# Designing a minibinder for an HTH ArsR-type domain-containing protein

A tryptophan near the N-terminus of this HTH ArsR-type domain-containing protein, from unclassified Bacillota, marks the binding site. With a neighbouring proline and phenylalanine, it forms a hydrophobic patch bordered by charged side chains. All structures and outcomes described here come from a model, and none has been measured.

Target sequence: MELEPWEYFAFRLLGNPARFQMLRALKQTPMTSREMAKNLELHLGAVSRDVSNMQDAGLLNIEFYNGCRRYSVNEQSLQILARHILDLCQESGET

Starting binder, 65 residues: SLSYEEMSRIMLRPWRRAVRRKKRRRLQRQQQGQEEDDEEAGGANPDQLEAEAILDRYEREERAR

Predicted starting complex, target first:
Amino acid sequence: MELEPWEYFAFRLLGNPARFQMLRALKQTPMTSREMAKNLELHLGAVSRDVSNMQDAGLLNIEFYNGCRRYSVNEQSLQILARHILDLCQESGET
Amino acid sequence: SLSYEEMSRIMLRPWRRAVRRKKRRRLQRQQQGQEEDDEEAGGANPDQLEAEAILDRYEREERAR
């Protein structure tokens, strides 16, 4: 099955160690970009760009309260990407 | 709930809109004579340029159908 354009872009984003670390951290608790940069010891500018791209690709949700933007993982989108990999495993499933 | 295929198709429009919005803002900055002395983003964002390339290829193939 062909990837949708956004899925292809999302896979490209995931192939980065820092971005994957951000997803792991966000899986534990929603965070702001500043919190992620501090906790992961990453440059805030790079974190901000990465989360913006991941949010565009649908990998993150945004929560607003007290004027703060907090990011959380969009598990449904990750499951869509994972399904493509699993489907590949089943594609020629002659046993 | 929606199938994986339906959920995947739903994501195309918002992603495309976001890619196009960021492209327009980048090009507007260039047209206004700002030469990317970007202390903010450091010039061209490689991931954004790649997203634009992916979208351009997709739209080109759609027109050929």

The binder places two helices, joined by a long loop, against target Pro5, Trp6 and Phe9. Each mutant is made from and compared with the working design, the best binder up to that point. Substitutions are always in the binder.

## 1. Tryptophan 15 to phenylalanine

Changing tryptophan 15 to phenylalanine, in the first helix, strengthens predicted binding. The smaller ring still rests against target Pro5, Trp6 and Phe9, and here also reaches Asp56 and Ala57, suggesting that it fits the patch better. This mutant becomes the working design.

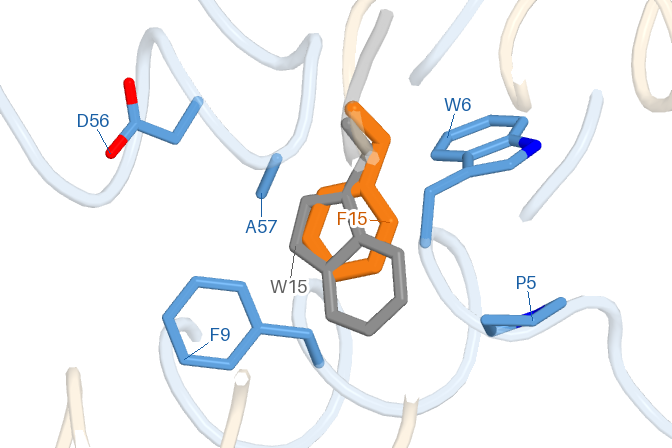
Tryptophan 15 (gray) to phenylalanine (orange), with target Pro5, Trp6, Phe9, Asp56 and Ala57 in blue. In every panel, a dashed line is a polar contact in that particular model; the discussion ignores those that don't recur across predictions.

## 2. Glutamate 40 to phenylalanine

With glutamate 40 changed to phenylalanine, the mutant ranks about the same. Neither side chain makes lasting contact with the target from this loop position, and Glu40 stays.

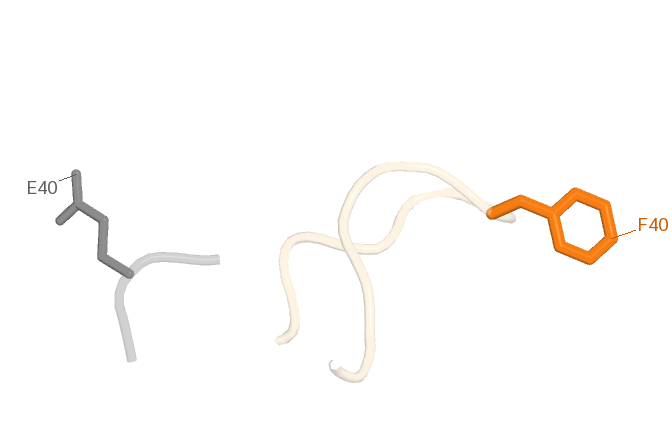
Glutamate 40 to phenylalanine, with the old binder overlaid on the new pose and no target residue close enough to draw.

## 3. Positions 12, 15 and 54

Together, leucine 12 to glutamine, phenylalanine 15 to leucine and isoleucine 54 to leucine make predicted binding far weaker. The model can no longer place the binder reliably. All three original residues touch target Pro5, and the latter two also cover Phe9. Disrupted hydrophobic packing is a likely cause, though no single substitution can be blamed.

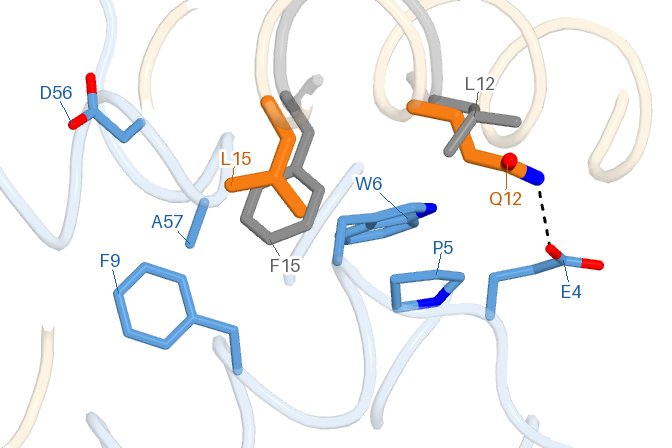
Phenylalanine 15 to leucine and leucine 12 to glutamine, near target Pro5, Trp6 and Phe9.

## 4. Positions 4, 8 and 39

The mutant combining tyrosine 4 to histidine, serine 8 to glutamate and glutamate 39 to aspartate ranks lower. His4 loses the tyrosine's packing against target Gln79, Ile80 and Arg83. Glu8 gives up the serine's hydrogen bonds to target Trp6 and Glu7 and sits near target Glu4, which may repel it. Position 39 stays off the interface, so the first-helix substitutions are the likelier causes.

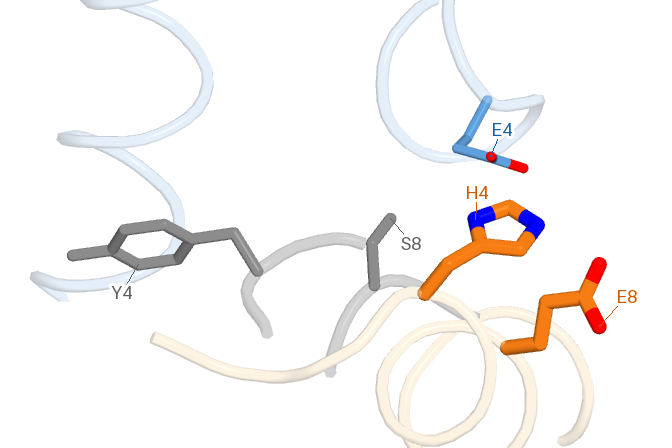
Serine 8 to glutamate and tyrosine 4 to histidine, with target Glu4 and the old binder overlaid on the new pose.

## 5. Positions 39, 57 and 58

Changing glutamate 39 to leucine, arginine 57 to threonine and tyrosine 58 to leucine is expected to hurt badly. The binder's placement becomes uncertain. Of the original residues, only Tyr58 has a steady contact, with target Pro5. Losing its ring may contribute, but this mutant cannot separate the effects.

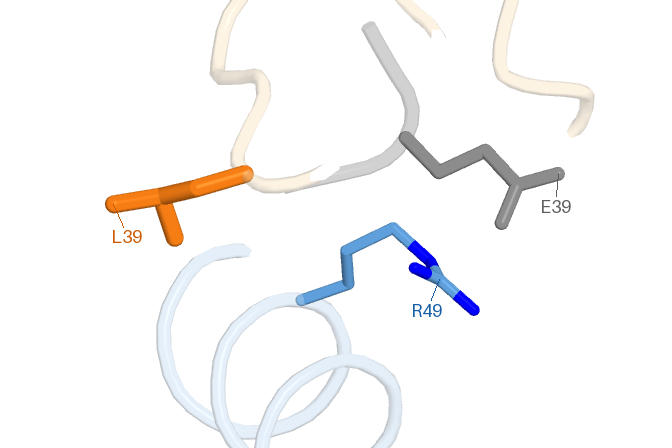
Glutamate 39 to leucine, with target Arg49 and the mutant overlaid on the earlier pose.

## 6. Positions 8, 51 and 57

By the model, a mutant carrying serine 8 to aspartate, alanine 51 to tyrosine and arginine 57 to tyrosine is far less likely to bind. No dependable bound arrangement emerges. In the working design, Ser8 lies against target Trp6 and Ala51 against target Phe9, so added charge or bulk at these close approaches plausibly interferes.

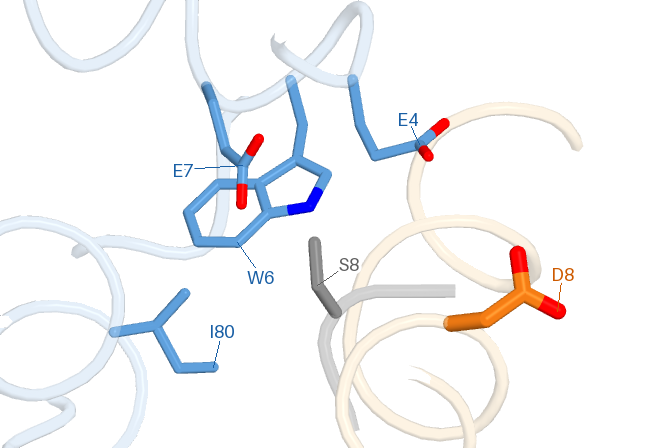
Serine 8 to aspartate, with target Glu4, Trp6, Glu7 and Ile80.

## 7. Tyrosine 58 to glutamate

Predicted binding is weaker when tyrosine 58, in the second helix, changes to glutamate. Both residues touch target Pro5, but an aromatic face generally suits a proline ring better than a charged side chain does, which may explain the loss. Tyr58 stays.

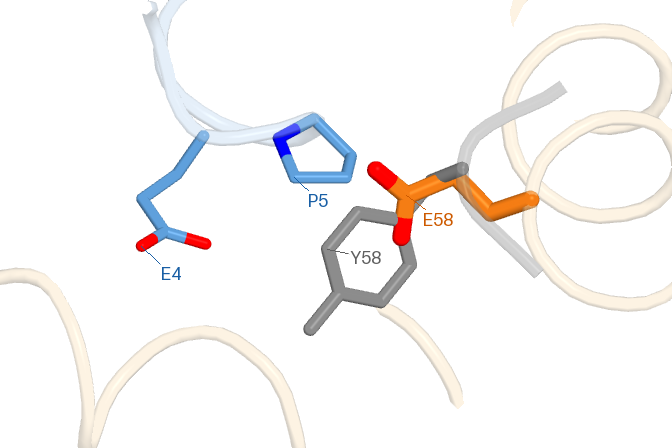
Tyrosine 58 to glutamate, beside target Glu4 and Pro5.

## 8. Asparagine 45 to tyrosine

Changing asparagine 45 to tyrosine leaves the ranking essentially unchanged. The loop asparagine only grazes target Arg49 and Asn53, and the tyrosine finds no stable partner, so little is lost or gained. The substitution is not kept.

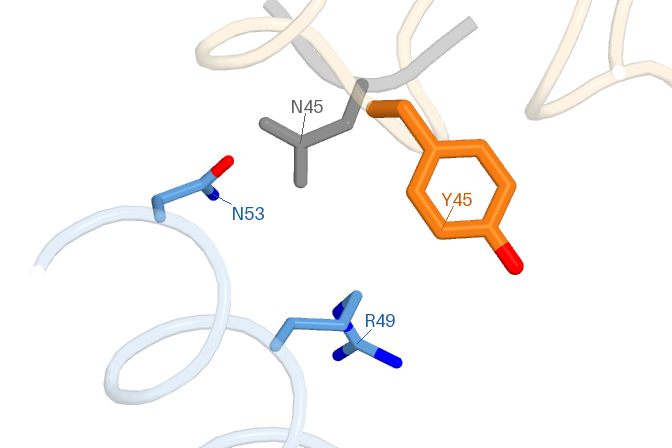
Asparagine 45 to tyrosine, with target Arg49 and Asn53.

## 9. Glutamate 50 to aspartate

Shortening glutamate 50 to aspartate is expected to make little difference. This second-helix residue stops packing against target Arg12 but keeps its salt bridge to it, suggesting that the extra length adds little. The working design is unchanged.

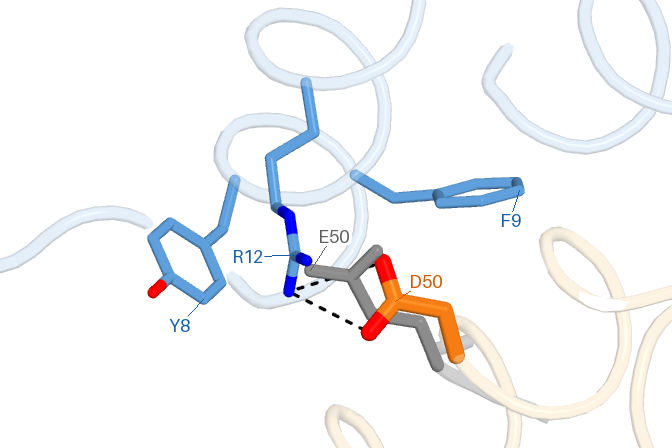
Glutamate 50 to aspartate, with target Tyr8, Phe9 and Arg12.

## 10. Serine 8 to tyrosine

The serine 8 to tyrosine mutant ranks far lower. The model finds no convincing way to dock it. Serine fits against target Trp6 and Ile80 while hydrogen bonding to Trp6 and Glu7, and a large ring probably has no room there. This single substitution shows that position 8 is sensitive on its own, consistent with mutants 4 and 6.

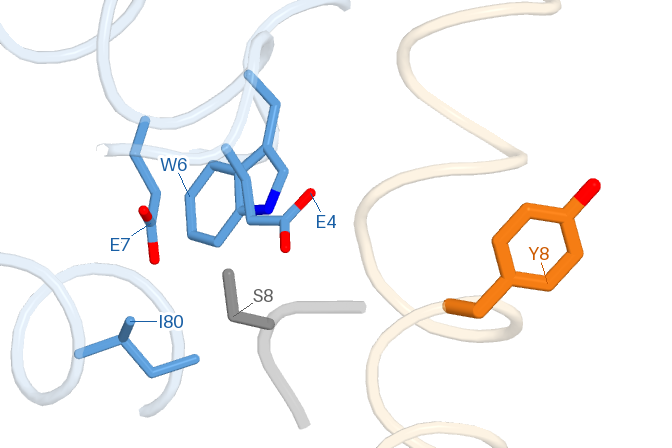
Serine 8 to tyrosine, overlaid on the earlier pose, with target Glu4, Trp6, Glu7 and Ile80.

## 11. Asparagine 45 to aspartate

Changing asparagine 45 to aspartate is expected to help. A glancing contact becomes packing against target Arg49 and a hydrogen bond to target Asn53. The negative charge, which asparagine and tyrosine both lack, may draw the loop toward the arginine. Asp45 joins the working design.

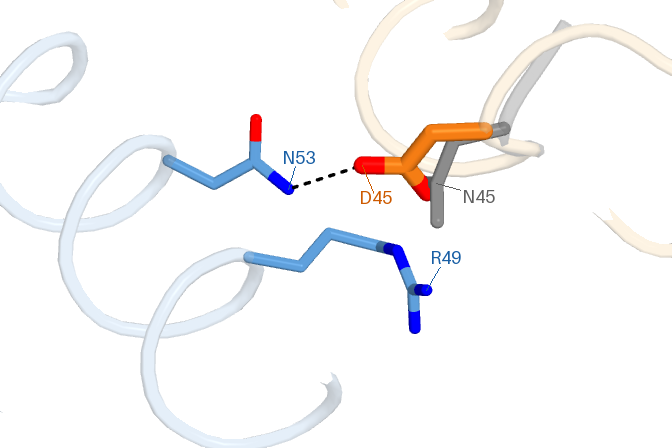
Asparagine 45 to aspartate, with target Arg49 and Asn53.

## 12. Positions 4, 47 and 50

With tyrosine 4 to aspartate, aspartate 47 to asparagine and glutamate 50 to alanine, predicted binding is stronger. Asp4 stays against target Ile80 and trades contact with Arg83 for a hydrogen bond to Gln76, which also bonds to the backbone of binder Leu2.

Asn47 exchanges salt bridges to target Arg12 and Arg19 for a hydrogen bond to Arg12, and removes a negative charge from beside target Asp50. Binder Ala50 still touches Arg12. Reduced repulsion and the new hydrogen bonds may both contribute, but the credit cannot be divided. All three substitutions carry forward.

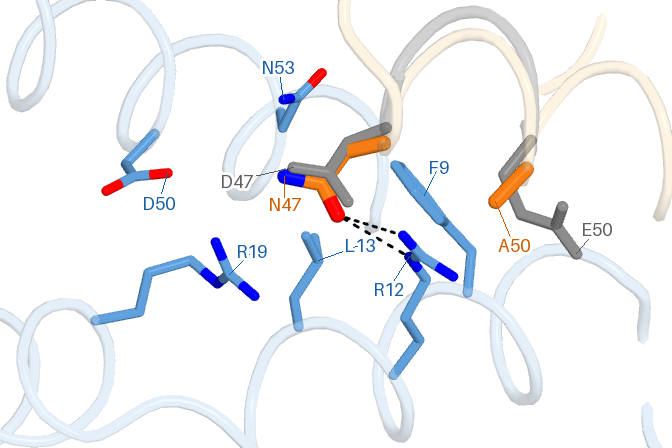
Aspartate 47 to asparagine and glutamate 50 to alanine, near target Phe9, Arg12, Leu13, Arg19 and Asp50.

## 13. Glutamate 61 to arginine

The ranking holds about level when glutamate 61 changes to arginine. A like-charge pairing with target Glu2 becomes a salt bridge, so the contacts alone do not explain the lack of gain. Glu61 stays.

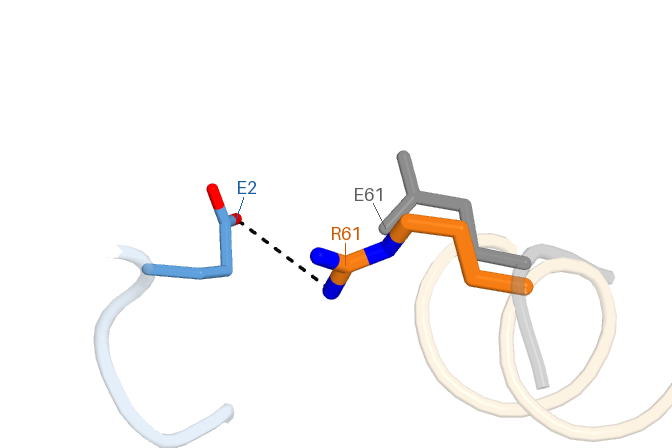
Glutamate 61 to arginine, beside target Glu2.

## 14. Methionine 7 to isoleucine

By the model, the methionine 7 to isoleucine mutant is about as likely to bind as the working design. Either hydrophobic side chain lies against target Gln76 and Ile80. Binder Ser8 gains a hydrogen bond to target Trp6, while binder Leu2 and Asp4 lose theirs to Gln76. Met7 is retained.

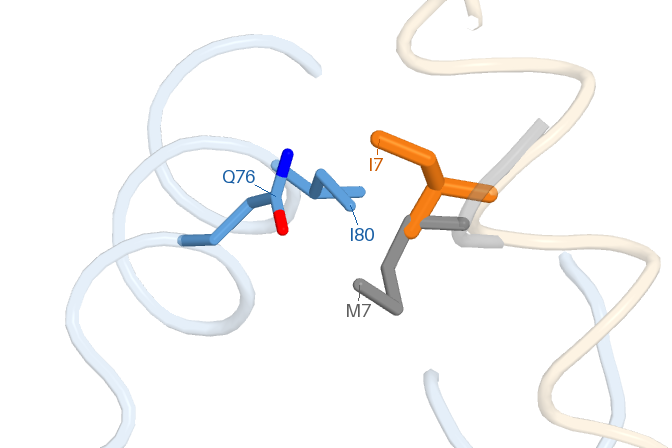
Methionine 7 to isoleucine, with target Gln76 and Ile80.

## 15. Alanine 51 to isoleucine

Changing alanine 51 to isoleucine makes predicted binding much weaker. Contact with target Phe9 remains, but binder Asn47 loses contact with target Leu13, and the hydrogen bonds to target Gln76 disappear. The branched side chain may wedge the second helix out of position. Ala51 stays.

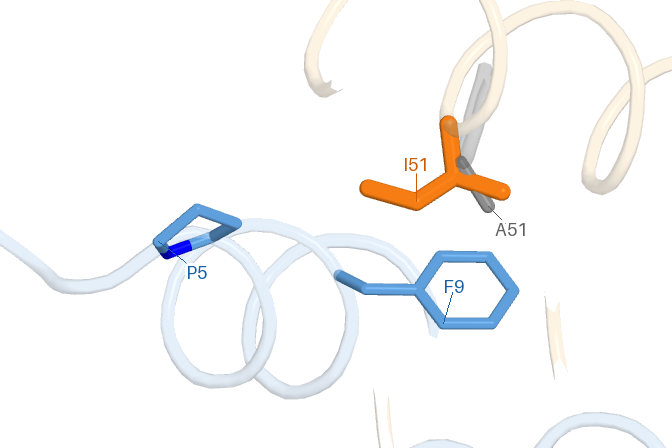
Alanine 51 to isoleucine, with target Pro5 and Phe9.

## 16. Positions 22, 46 and 47

Combining lysine 22 to proline, proline 46 to lysine and asparagine 47 to histidine gives a mutant that ranks far lower. Its position on the target is unresolved. Proline cannot reproduce the lysine's salt bridge to target Asp56 or hydrogen bond to Ser52, and may distort the first helix. The other substitutions may disturb contacts around target Arg12, so the cause remains open.

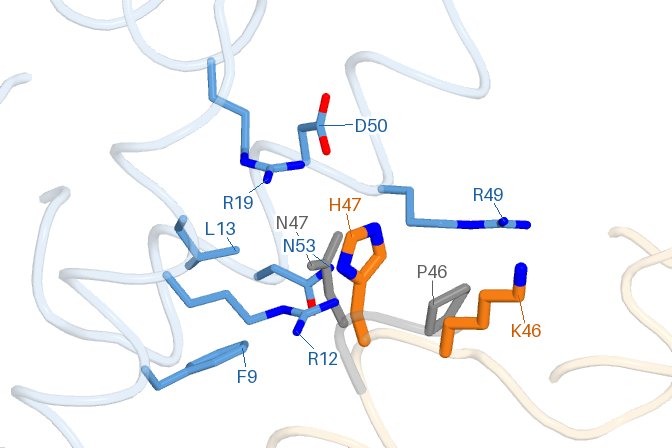
Asparagine 47 to histidine and proline 46 to lysine, overlaid on the earlier pose, near target Phe9, Arg12 and Leu13.

## 17. Glutamate 40 to valine

Predicted binding hardly moves when glutamate 40 changes to valine. Like phenylalanine before it, valine does not engage the target from this part of the loop, and it is not kept.

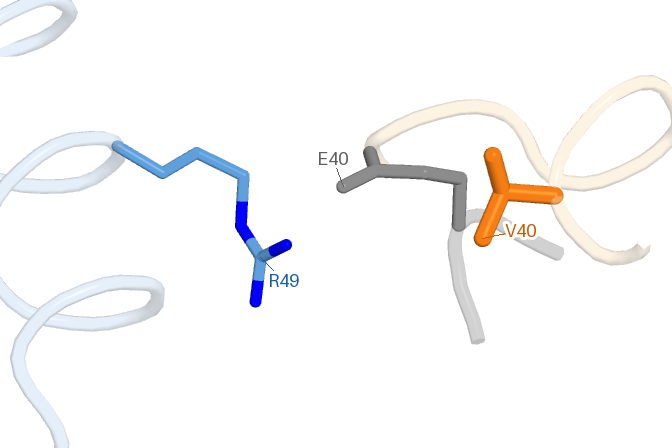
Glutamate 40 to valine, with target Arg49.

## The final design

Mutant 12 is the best overall and ranks far higher than the starting binder. It carries tyrosine 4 to aspartate, tryptophan 15 to phenylalanine, asparagine 45 to aspartate, aspartate 47 to asparagine and glutamate 50 to alanine. The model is confident in its interface.

Final sequence: SLSDEEMSRIMLRPFRRAVRRKKRRRLQRQQQGQEEDDEEAGGADPNQLAAEAILDRYEREERAR

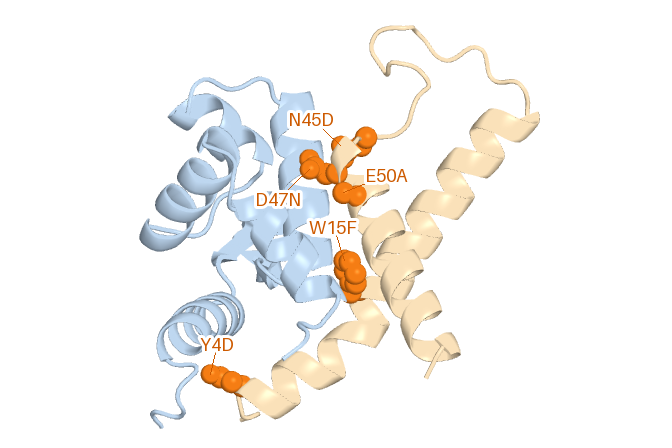
The final complex, with the target pale blue, the binder pale orange and side chains that differ from the start as orange spheres.

## What this target wants from a binder

The predictions favor close hydrophobic cover over target Pro5, Trp6 and Phe9, supplied by binder Met11, Leu12, Phe15, Ile54 and Tyr58. Phenylalanine is preferred to tryptophan at position 15, and tyrosine to glutamate at 58. Small residues suit the closest approaches: a hydrogen-bonding serine at 8 and alanine at 51.

Around that patch, the predictions favor aspartate at binder position 45, facing target Arg49 and Asn53. Binder Asp4, Asn47 and Ala50 are favored as a set, and the best design keeps Lys22 paired with target Asp56. Binder position 7 accepts methionine or isoleucine, while the substitutions tried at 40 and 61 make little difference.

The clearest thing to avoid is bulk at binder position 8 or 51. On the less certain evidence of combined substitutions, the predictions also disfavor an acid at 8, proline at 22, and replacing several of the hydrophobic contact residues at once.